Side-chain chemistry at the interface between a nanobody and an aspartate/glutamate racemase family protein from Chelonobacter oris

The target presents a nanobody with a mostly greasy surface, built from a helix and a neighbouring strand and carrying only a few polar or charged groups. A binder has to cover the greasy part with side chains of the right size, satisfy the strand's backbone, and place charge only where the target can answer it. The structures are models, and every gain, loss or neutral result described below is likewise a computed estimate, not a measurement.

Target sequence: MKTIGVIGGMSPESTALYYSKINRGVNLYLGKNHSADLLLHSVDFETIVELQKNGEWVQAGQLLAQSAVMLEKMGADGLLLAA

Starting nanobody sequence: QVQLQESGGGLVQAGGSLRLSCAASGHTFFFIGMGWFRQAPGKEREFVGAINLFLGRKSYADSVKDRFTISRDNAKNTVYLEMNNLKPEDTAVYYCAASDFFVKVGFNPDDMQYWGQGTQVTVSS

The predicted pose of the binder on its target:
């Protein structure tokens, strides 16, 4: 996997931890100064929270699917949902 | 916490069909992948098939790709495994699994974060 696409922002704080873990993992595997080739779409957390509270799972899924499509078009070879 | 519950297993004669269901509940975030693994007695758990829930892309093990179909209910956190033309070698415990990780080739069990309890499928000759 060359470029990692990350759907994040749920929460912003957990996404920051994923970012660090992904880069640390890549560096441990490859050594030297290697880090992840990474694309991140950090969604607005409140939008997701409201949809979850109202049970609007179809709409939440559609928003995340839009992020997934965008990341794939930008060159992501795999996707990770950072939640 | 996330819970996965399989249903639909049972005894079927060779050539027959079964449909397995996997319902996901109890979590506040979404999986990227859901799929099926199986484990026959004395063997390692092996990949059967998976679907990317956002892109709709499906992948299958070569041994089942012409006989098994994965689908999902867009209104629910449920995926299905339609198994047709069943053979005795399909006998196994079938596990639903979910991942926040998508791989364009199949999944290893180590890639999955959530597992169901399993449902027995037995295909008699």
């Amino acid at each position: 996997m060359k470029t990692i696409g990350v759907i994040g922002g749920m929460s912003p704080e957990s996404t920051a931890l994923y970012y660090s873990k992904i880069n640390r993992g890549v560096n441990l595997y490859l050594g030297k100064n290697h880090s992840a080739d990474l694309l991140l779409h950090s969604v607005d957390f409140e939008t997701i929270v409201e949809l979850q509270k109202n049970g609007e799972w179809v709409q939440a899924g559609q928003l995340l699917a839009q992020s997934a499509v965008m990341l794939e078009k930008m060159g992501a070879d795999g996707l990770l949902l950072a939640a | 916490q996330v819970q996965l519950q399989e249903s639909g297993g049972g005894l079927v004669q060779a050539g027959g069909s079964l449909r397995l269901s996997c319902a996901a509940s109890g979590h506040t975030f979404f999986f990227i992948g859901m799929g099926w693994f199986r484990q026959a007695p004395g063997k390692e758990r092996e990949f059967v098939g998976a679907i990317n829930l956002f892109l709709g892309r499906k992948s299958y093990a070569d041994s089942v790709k012409d006989r098994f179909t994965i689908s999902r209910d867009n209104a629910k956190n449920t995926v299905y495994l339609e198994m047709n033309n069943l053979k005795p070698e399909d006998t196994a415990v079938y596990y639903c699994a979910a991942s926040d990780f998508f791989v364009k080739v199949g999944f290893n069990p180590d890639d999955m974060q959530y597992w169901g309890q399993g449902t027995q499928v037995t295909v008699s000759s």

Residues are numbered sequentially along each chain, not by an antibody scheme. On the target, Trp57, Ala60, Leu64, Ala65, Ala68 and Val69 form the helical side of the site, and Ile4, Ile7 and Gly78 to Leu81 the strand side. Glu72 and Asp77 supply negative charge. In the starting model, binder Phe30, Ile32, Phe54, Leu55 and Phe101 cover greasy surface, binder Arg57 forms a salt bridge with target Glu72, and the backbones of binder Asp100 and Phe102 hydrogen-bond with those of target Leu81 and Leu79. The starting nanobody is the first reference.

The first round puts leucine in place of Phe54 in CDR2 and arginine in place of Val103 in CDR3. Phe54 lies against target Ile7, Leu64, Ala65 and Ala68; Val103 has no steady partner. Following this double swap, the binder–target complex shows improved predicted binding, and both changes enter the reference. Leu54 keeps only Leu64 and Ala65, while Arg103 grazes Met1, Asp77 and Gly78. A positive charge near Asp77 may help, but the two swaps are not separated.

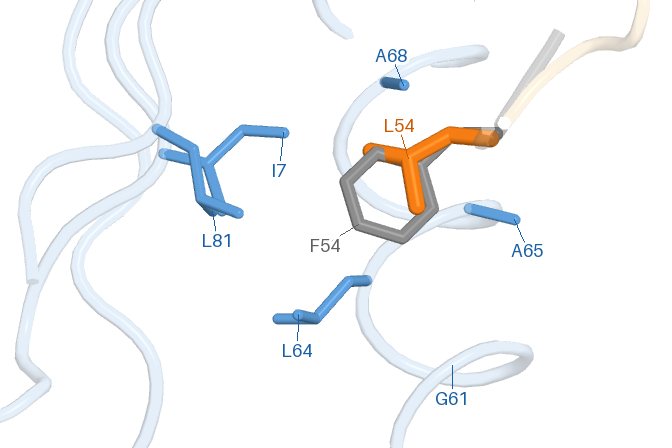
Leucine in place of binder Phe54, with the old side chain in gray, the new one in orange and target residues, including Ile7, Leu64, Ala65 and Ala68, in blue. Each close-up shows one of several predicted models, with close polar atoms joined by dashes; the text follows the consensus of the predictions, so the two can differ.

The next round places tryptophan at Phe30 in CDR1 and valine at Leu54. In the reference, Phe30 rests on target Leu81 and Ala83, and Leu54 on Leu64 and Ala65. The pair, when compared with the reference, produces looser predicted binding and is dropped. Trp30 keeps Leu81 but not Ala83; Val54 keeps Ala65 but not Leu64. Valine's shorter side chain may cover too little of the helix, though the larger ring at position 30 could equally be at fault.

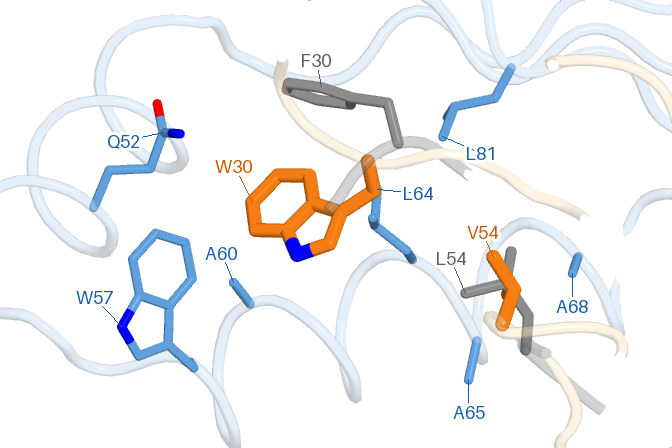
Tryptophan in place of binder Phe30 and valine in place of Leu54, near target Trp57, Leu64, Ala65 and Leu81.

Isoleucine in place of Phe31 is then combined with arginine in place of Leu55. Phe31, in CDR1, only grazes target Leu81; Leu55, in CDR2, sits against Ala68 and Glu72. Predicted affinity for this pair: a large decline from the reference, which stays unchanged. Neither new side chain can be placed with confidence. Arginine brings charge to a largely greasy patch, a plausible cost even with Glu72 nearby, but the isoleucine's share is unknown.

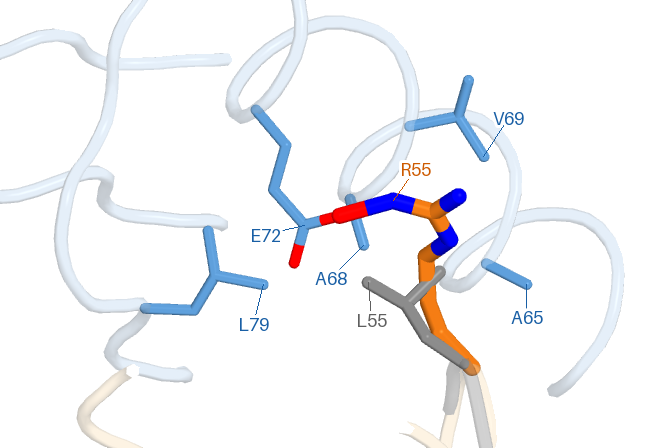
Arginine in place of binder Leu55, with target Ala65, Ala68, Val69, Glu72 and Leu79.

This round puts glycine in place of Phe30 and tryptophan in place of Phe102. Phe30 covers target Leu81 and Ala83, while Phe102, in CDR3, is tied to Leu79 backbone to backbone. Following the two swaps, the complex shows improved predicted binding, and both are carried forward. Gly30 merely brushes Leu81 and Ala83, and Trp102 keeps the backbone bond. Binder Ile32 gains Leu81, while Lys104 loses a backbone bond with Asp77. These contacts do not explain the gain or assign it to either swap.

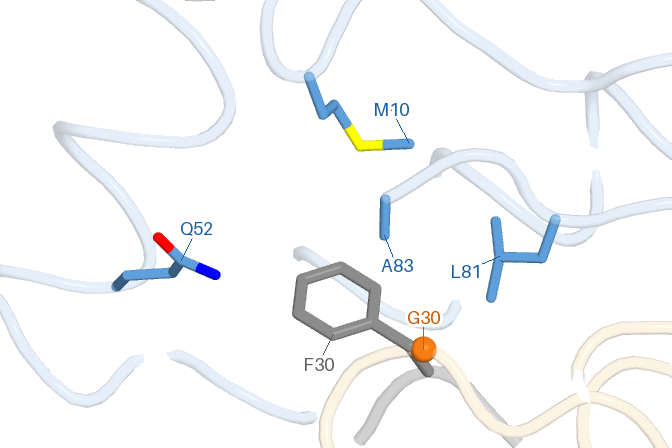
Glycine in place of binder Phe30, with target Met10, Gln52, Leu81 and Ala83.

Phenylalanine now replaces Leu54, on its own. The leucine lies on target Leu64 and Ala65. The swap, when compared with the reference, produces roughly equivalent predicted binding, and leucine stays. Phe54 reaches further, to Ile7, Leu64, Ala65, Ala68 and Leu81, while binder Ile32 lets go of Leu81. Both side chains are greasy enough for this surface, and the wider reach of the ring appears to bring no net benefit.

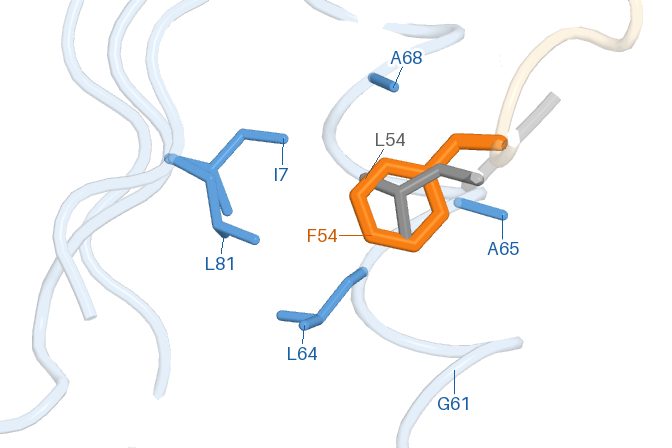
Phenylalanine in place of binder Leu54, with target Ile7, Leu64, Ala65, Ala68 and Leu81.

Two CDR1 positions change together: isoleucine in place of Gly30 and leucine in place of Ile32. Gly30 grazes target Leu81 and Ala83; Ile32 sits on Leu79 and Leu81. Predicted affinity for the pair: a decline from the reference, so neither swap is kept. Ile30 still grazes Leu81, and Leu32 touches Leu79, Leu80 and Leu81, but binder Phe101 loses Gly78. Greasy character is preserved at position 32, so side-chain shape or the added bulk at position 30 may matter; the round cannot say which.

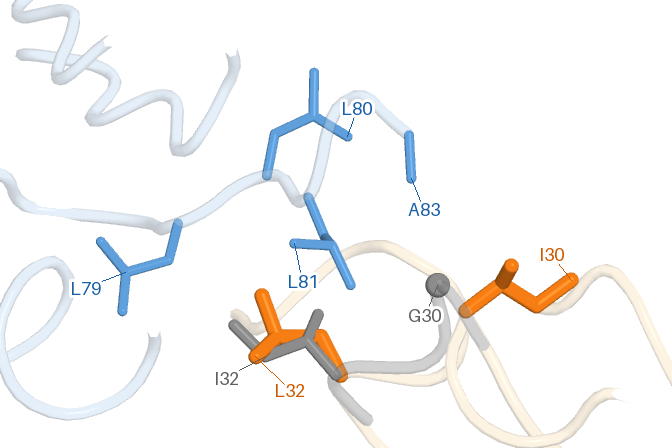
Leucine in place of binder Ile32 and isoleucine in place of Gly30, with target Leu79, Leu80, Leu81 and Ala83.

Tyrosine in place of Arg57 tests the charged edge of CDR2, where the arginine forms a salt bridge with target Glu72. Following this swap, the complex shows essentially unchanged predicted binding, and arginine remains. Tyr57 hydrogen-bonds to Glu72 and also rests against it. A polar, uncharged group therefore seems able to stand in for the positive charge here.

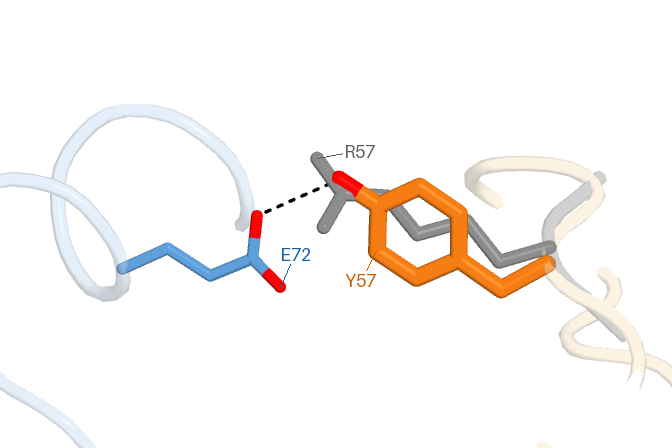
Tyrosine in place of binder Arg57, with target Glu72.

Alanine in place of Gly33 is a small change in CDR1, at a position with no steady target contact. The swap, when compared with the reference, produces tighter predicted binding, and Ala33 is carried forward. The new residue has no steady target contact either. Any benefit is presumably indirect, and the contacts do not reveal its source.

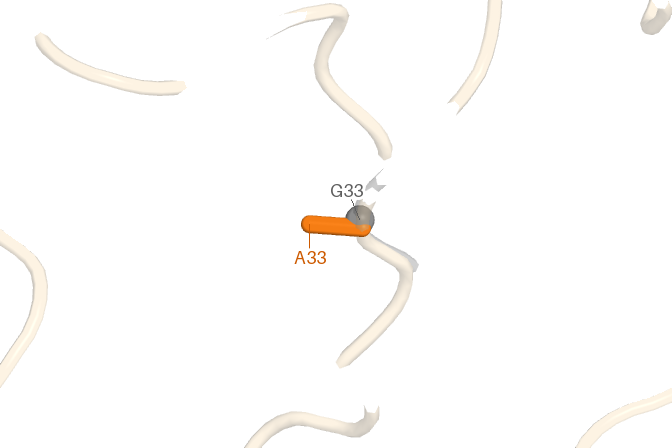
Alanine in place of binder Gly33, with no target residue close enough to be drawn.

Leucine in place of Phe101 alters the greasy tip of CDR3, where the ring covers target Met1, Gly78, Leu79 and Leu80. Predicted affinity for this swap: no clear departure from the reference, which keeps its phenylalanine. Leu101 holds only Leu80. Losing the other three contacts costs little in the prediction, perhaps because leucine is still greasy where it meets the strand.

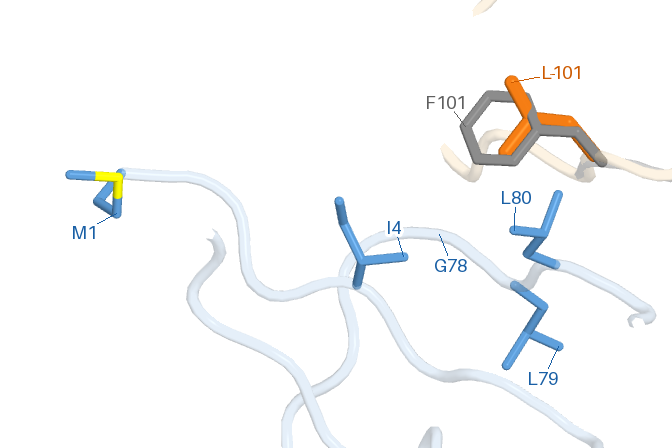
Leucine in place of binder Phe101, with target Met1, Gly78, Leu79 and Leu80.

Threonine in place of Gly30 is paired with leucine in place of Asp100. Gly30 grazes target Leu81 and Ala83; Asp100, in CDR3, touches Leu80 and pairs with Leu81 through the backbone. Following the two swaps, the complex shows impaired predicted binding, and both are set aside. Thr30 grazes only Leu81. Leu100 keeps the backbone bond and moves onto Tyr18, while binder Phe29 gains Gly61. Replacing a polar side chain with a greasy one may be unfavourable at position 100, but threonine's effect is not isolated.

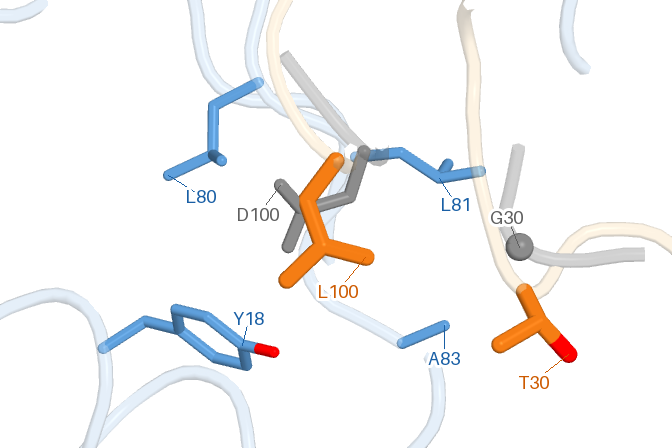
Leucine in place of binder Asp100 and threonine in place of Gly30, with target Tyr18, Leu80, Leu81 and Ala83.

Lysine in place of Ile32 puts a charge in the middle of CDR1, where the isoleucine covers target Leu79 and Leu81. The single swap, when compared with the reference, produces much looser predicted binding, and isoleucine stays. Lys32 has no reliably modelled position. The likely reason is plain: a positive charge gains nothing from two leucines and loses the greasy contact they offered.

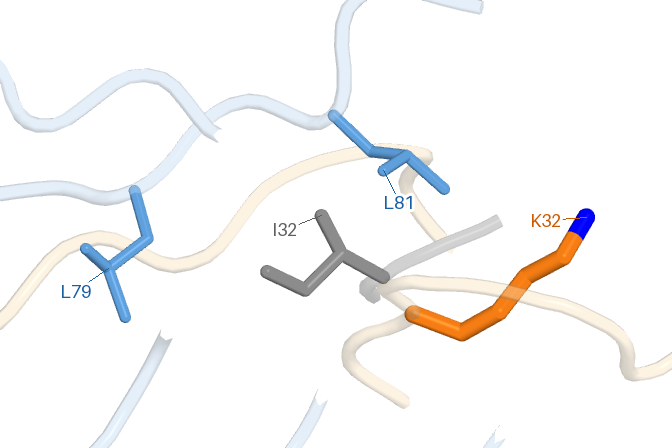
Lysine in place of binder Ile32, with target Leu79 and Leu81.

Leucine in place of Phe29 comes together with lysine in place of Arg103. Phe29, in CDR1, lies against target Trp57, Ala60 and Leu64; Arg103 brushes Met1. Predicted affinity for the pair: a decline from the reference, and neither is kept. Leu29 holds Trp57 and picks up Gln52 but gives up Ala60 and Leu64, while Lys103 grazes Asp77. Losing an aromatic ring beside Trp57 is a reasonable suspect, though the lysine cannot be cleared.

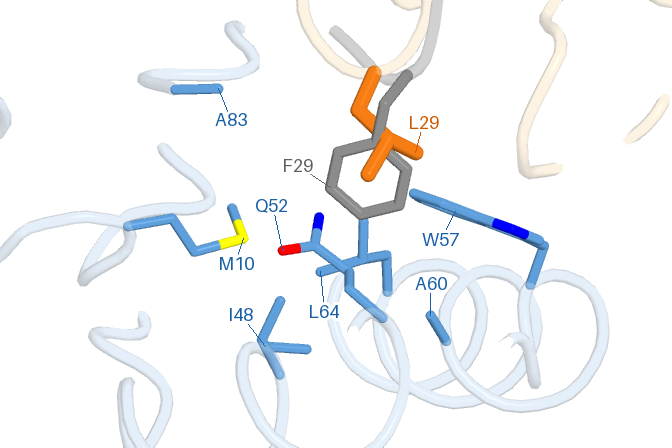
Leucine in place of binder Phe29, with target Gln52, Trp57, Ala60 and Leu64 among the residues drawn.

Leucine in place of Phe31 is tried alone. The phenylalanine makes only slight contact with target Leu81. Following this swap, the complex shows improved predicted binding, and Leu31 joins the reference. The new side chain has the same slight contact with Leu81, so the interface offers no direct explanation. A smaller greasy group may simply suit this edge of CDR1 better.

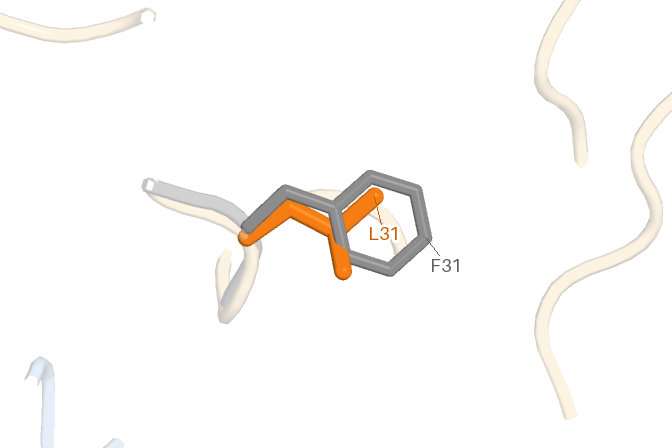
Leucine in place of binder Phe31, with no target residue close enough to be drawn.

Asparagine in place of Asp100 is joined by methionine in place of Phe107, both in CDR3. Asp100 hydrogen-bonds to target Tyr18, touches Leu80 and pairs with Leu81 through the backbone; Phe107 has no steady contact. The two swaps, when compared with the reference, produce tighter predicted binding, and both are carried forward. Asn100 keeps the bonds to Tyr18 and Leu81 but not the Leu80 contact, and Met107 still touches nothing steadily. Removing a negative charge while staying polar may suit this spot, though methionine's part is unresolved.

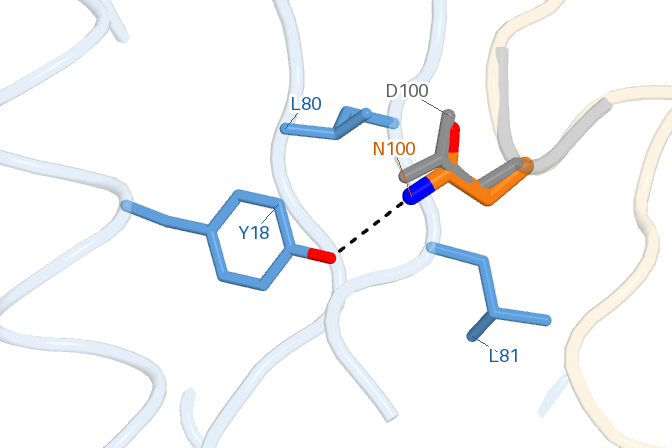
Asparagine in place of binder Asp100, with target Tyr18, Leu80 and Leu81.

Methionine in place of Phe101 returns to the CDR3 tip, where the ring now covers target Met1, Ile4, Gly78, Leu79 and Leu80. Predicted affinity for this swap: a decline from the reference, so phenylalanine stays. Met101 holds only Leu80, while the Asn100 side chain gains a hydrogen bond to the backbone of Leu81. Leucine kept the same single contact without a clear penalty in an earlier reference, so lost contacts alone do not explain this result.

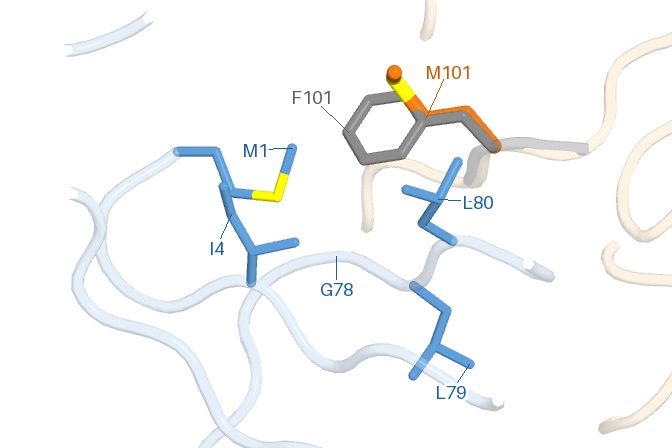
Methionine in place of binder Phe101, with target Met1, Ile4, Gly78, Leu79 and Leu80.

Tryptophan in place of Ile32 puts a large aromatic side chain where isoleucine rests on target Leu79. Following this swap, the complex shows severely impaired predicted binding, and isoleucine is retained. Trp32 touches more of the target, namely Ile7, Ala68, Leu79 and Leu81, yet binder Leu54 loses Ala68 and Leu55 loses Val69. The ring is probably too bulky for this central place and disturbs its neighbours.

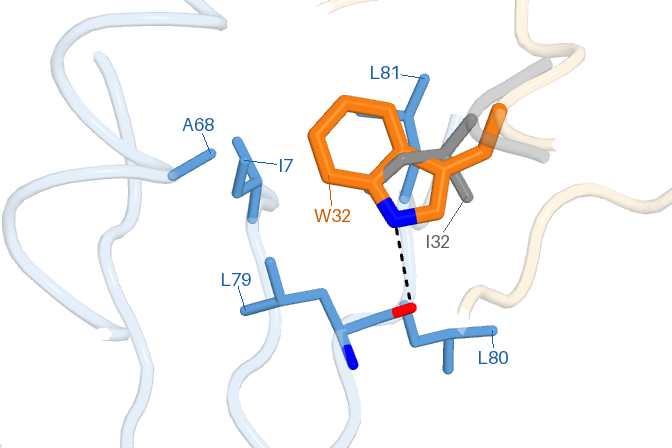
Tryptophan in place of binder Ile32, with target Ile7, Ala68, Leu79, Leu80 and Leu81.

The overall best design is therefore the reference left by the asparagine and methionine round. It carries Gly30, Leu31, Ala33, Leu54, Asn100, Trp102, Arg103 and Met107, and its predicted binding is far better than that of the starting nanobody.

Final nanobody sequence: QVQLQESGGGLVQAGGSLRLSCAASGHTFGLIAMGWFRQAPGKEREFVGAINLLLGRKSYADSVKDRFTISRDNAKNTVYLEMNNLKPEDTAVYYCAASNFWRKVGMNPDDMQYWGQGTQVTVSS

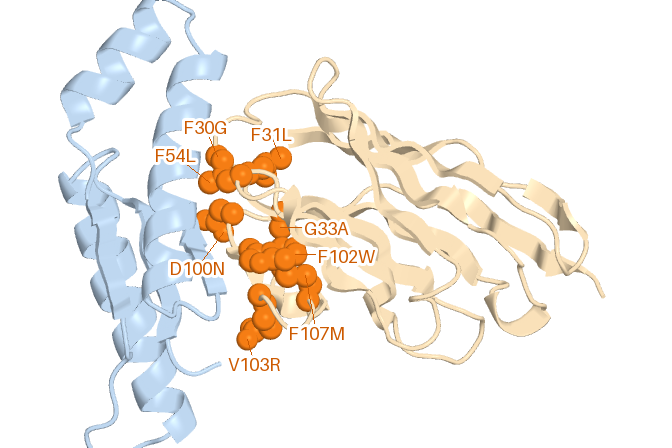
The whole final complex, with the target in pale blue, the binder in pale orange and the side chains that differ from the start as orange spheres.

Taken together, the predictions favor a binder that meets this target with compact greasy side chains at its centre and polar groups at its edges. Position 32 is the clearest case: isoleucine suits target Leu79, whereas lysine and tryptophan, each tried alone, are both predicted to be very costly. Position 54 accepts leucine or phenylalanine about equally against Leu64 and Ala65; valine looks doubtful. Leu55 is best left greasy, since arginine there belonged to a strongly unfavourable pair. Phe29 beside Trp57 also looks worth keeping, with the same caution about a paired test.

At the strand, position 101 favors phenylalanine or leucine over methionine, while the backbones at 100 and 102 bond with Leu81 and Leu79. Asparagine is the favored choice at position 100, although its benefit was never separated from that of Met107. At position 57, arginine or tyrosine can answer Glu72. Small changes away from firm contacts also count: Ala33 and Leu31 each improve the prediction alone. Glycine at position 30 appears only in a favorable pair, and the larger residues that replaced it only in unfavorable ones. Above all, the predictions advise against charge or excess bulk at the centre of CDR1, and against judging a swap by how many target residues it touches.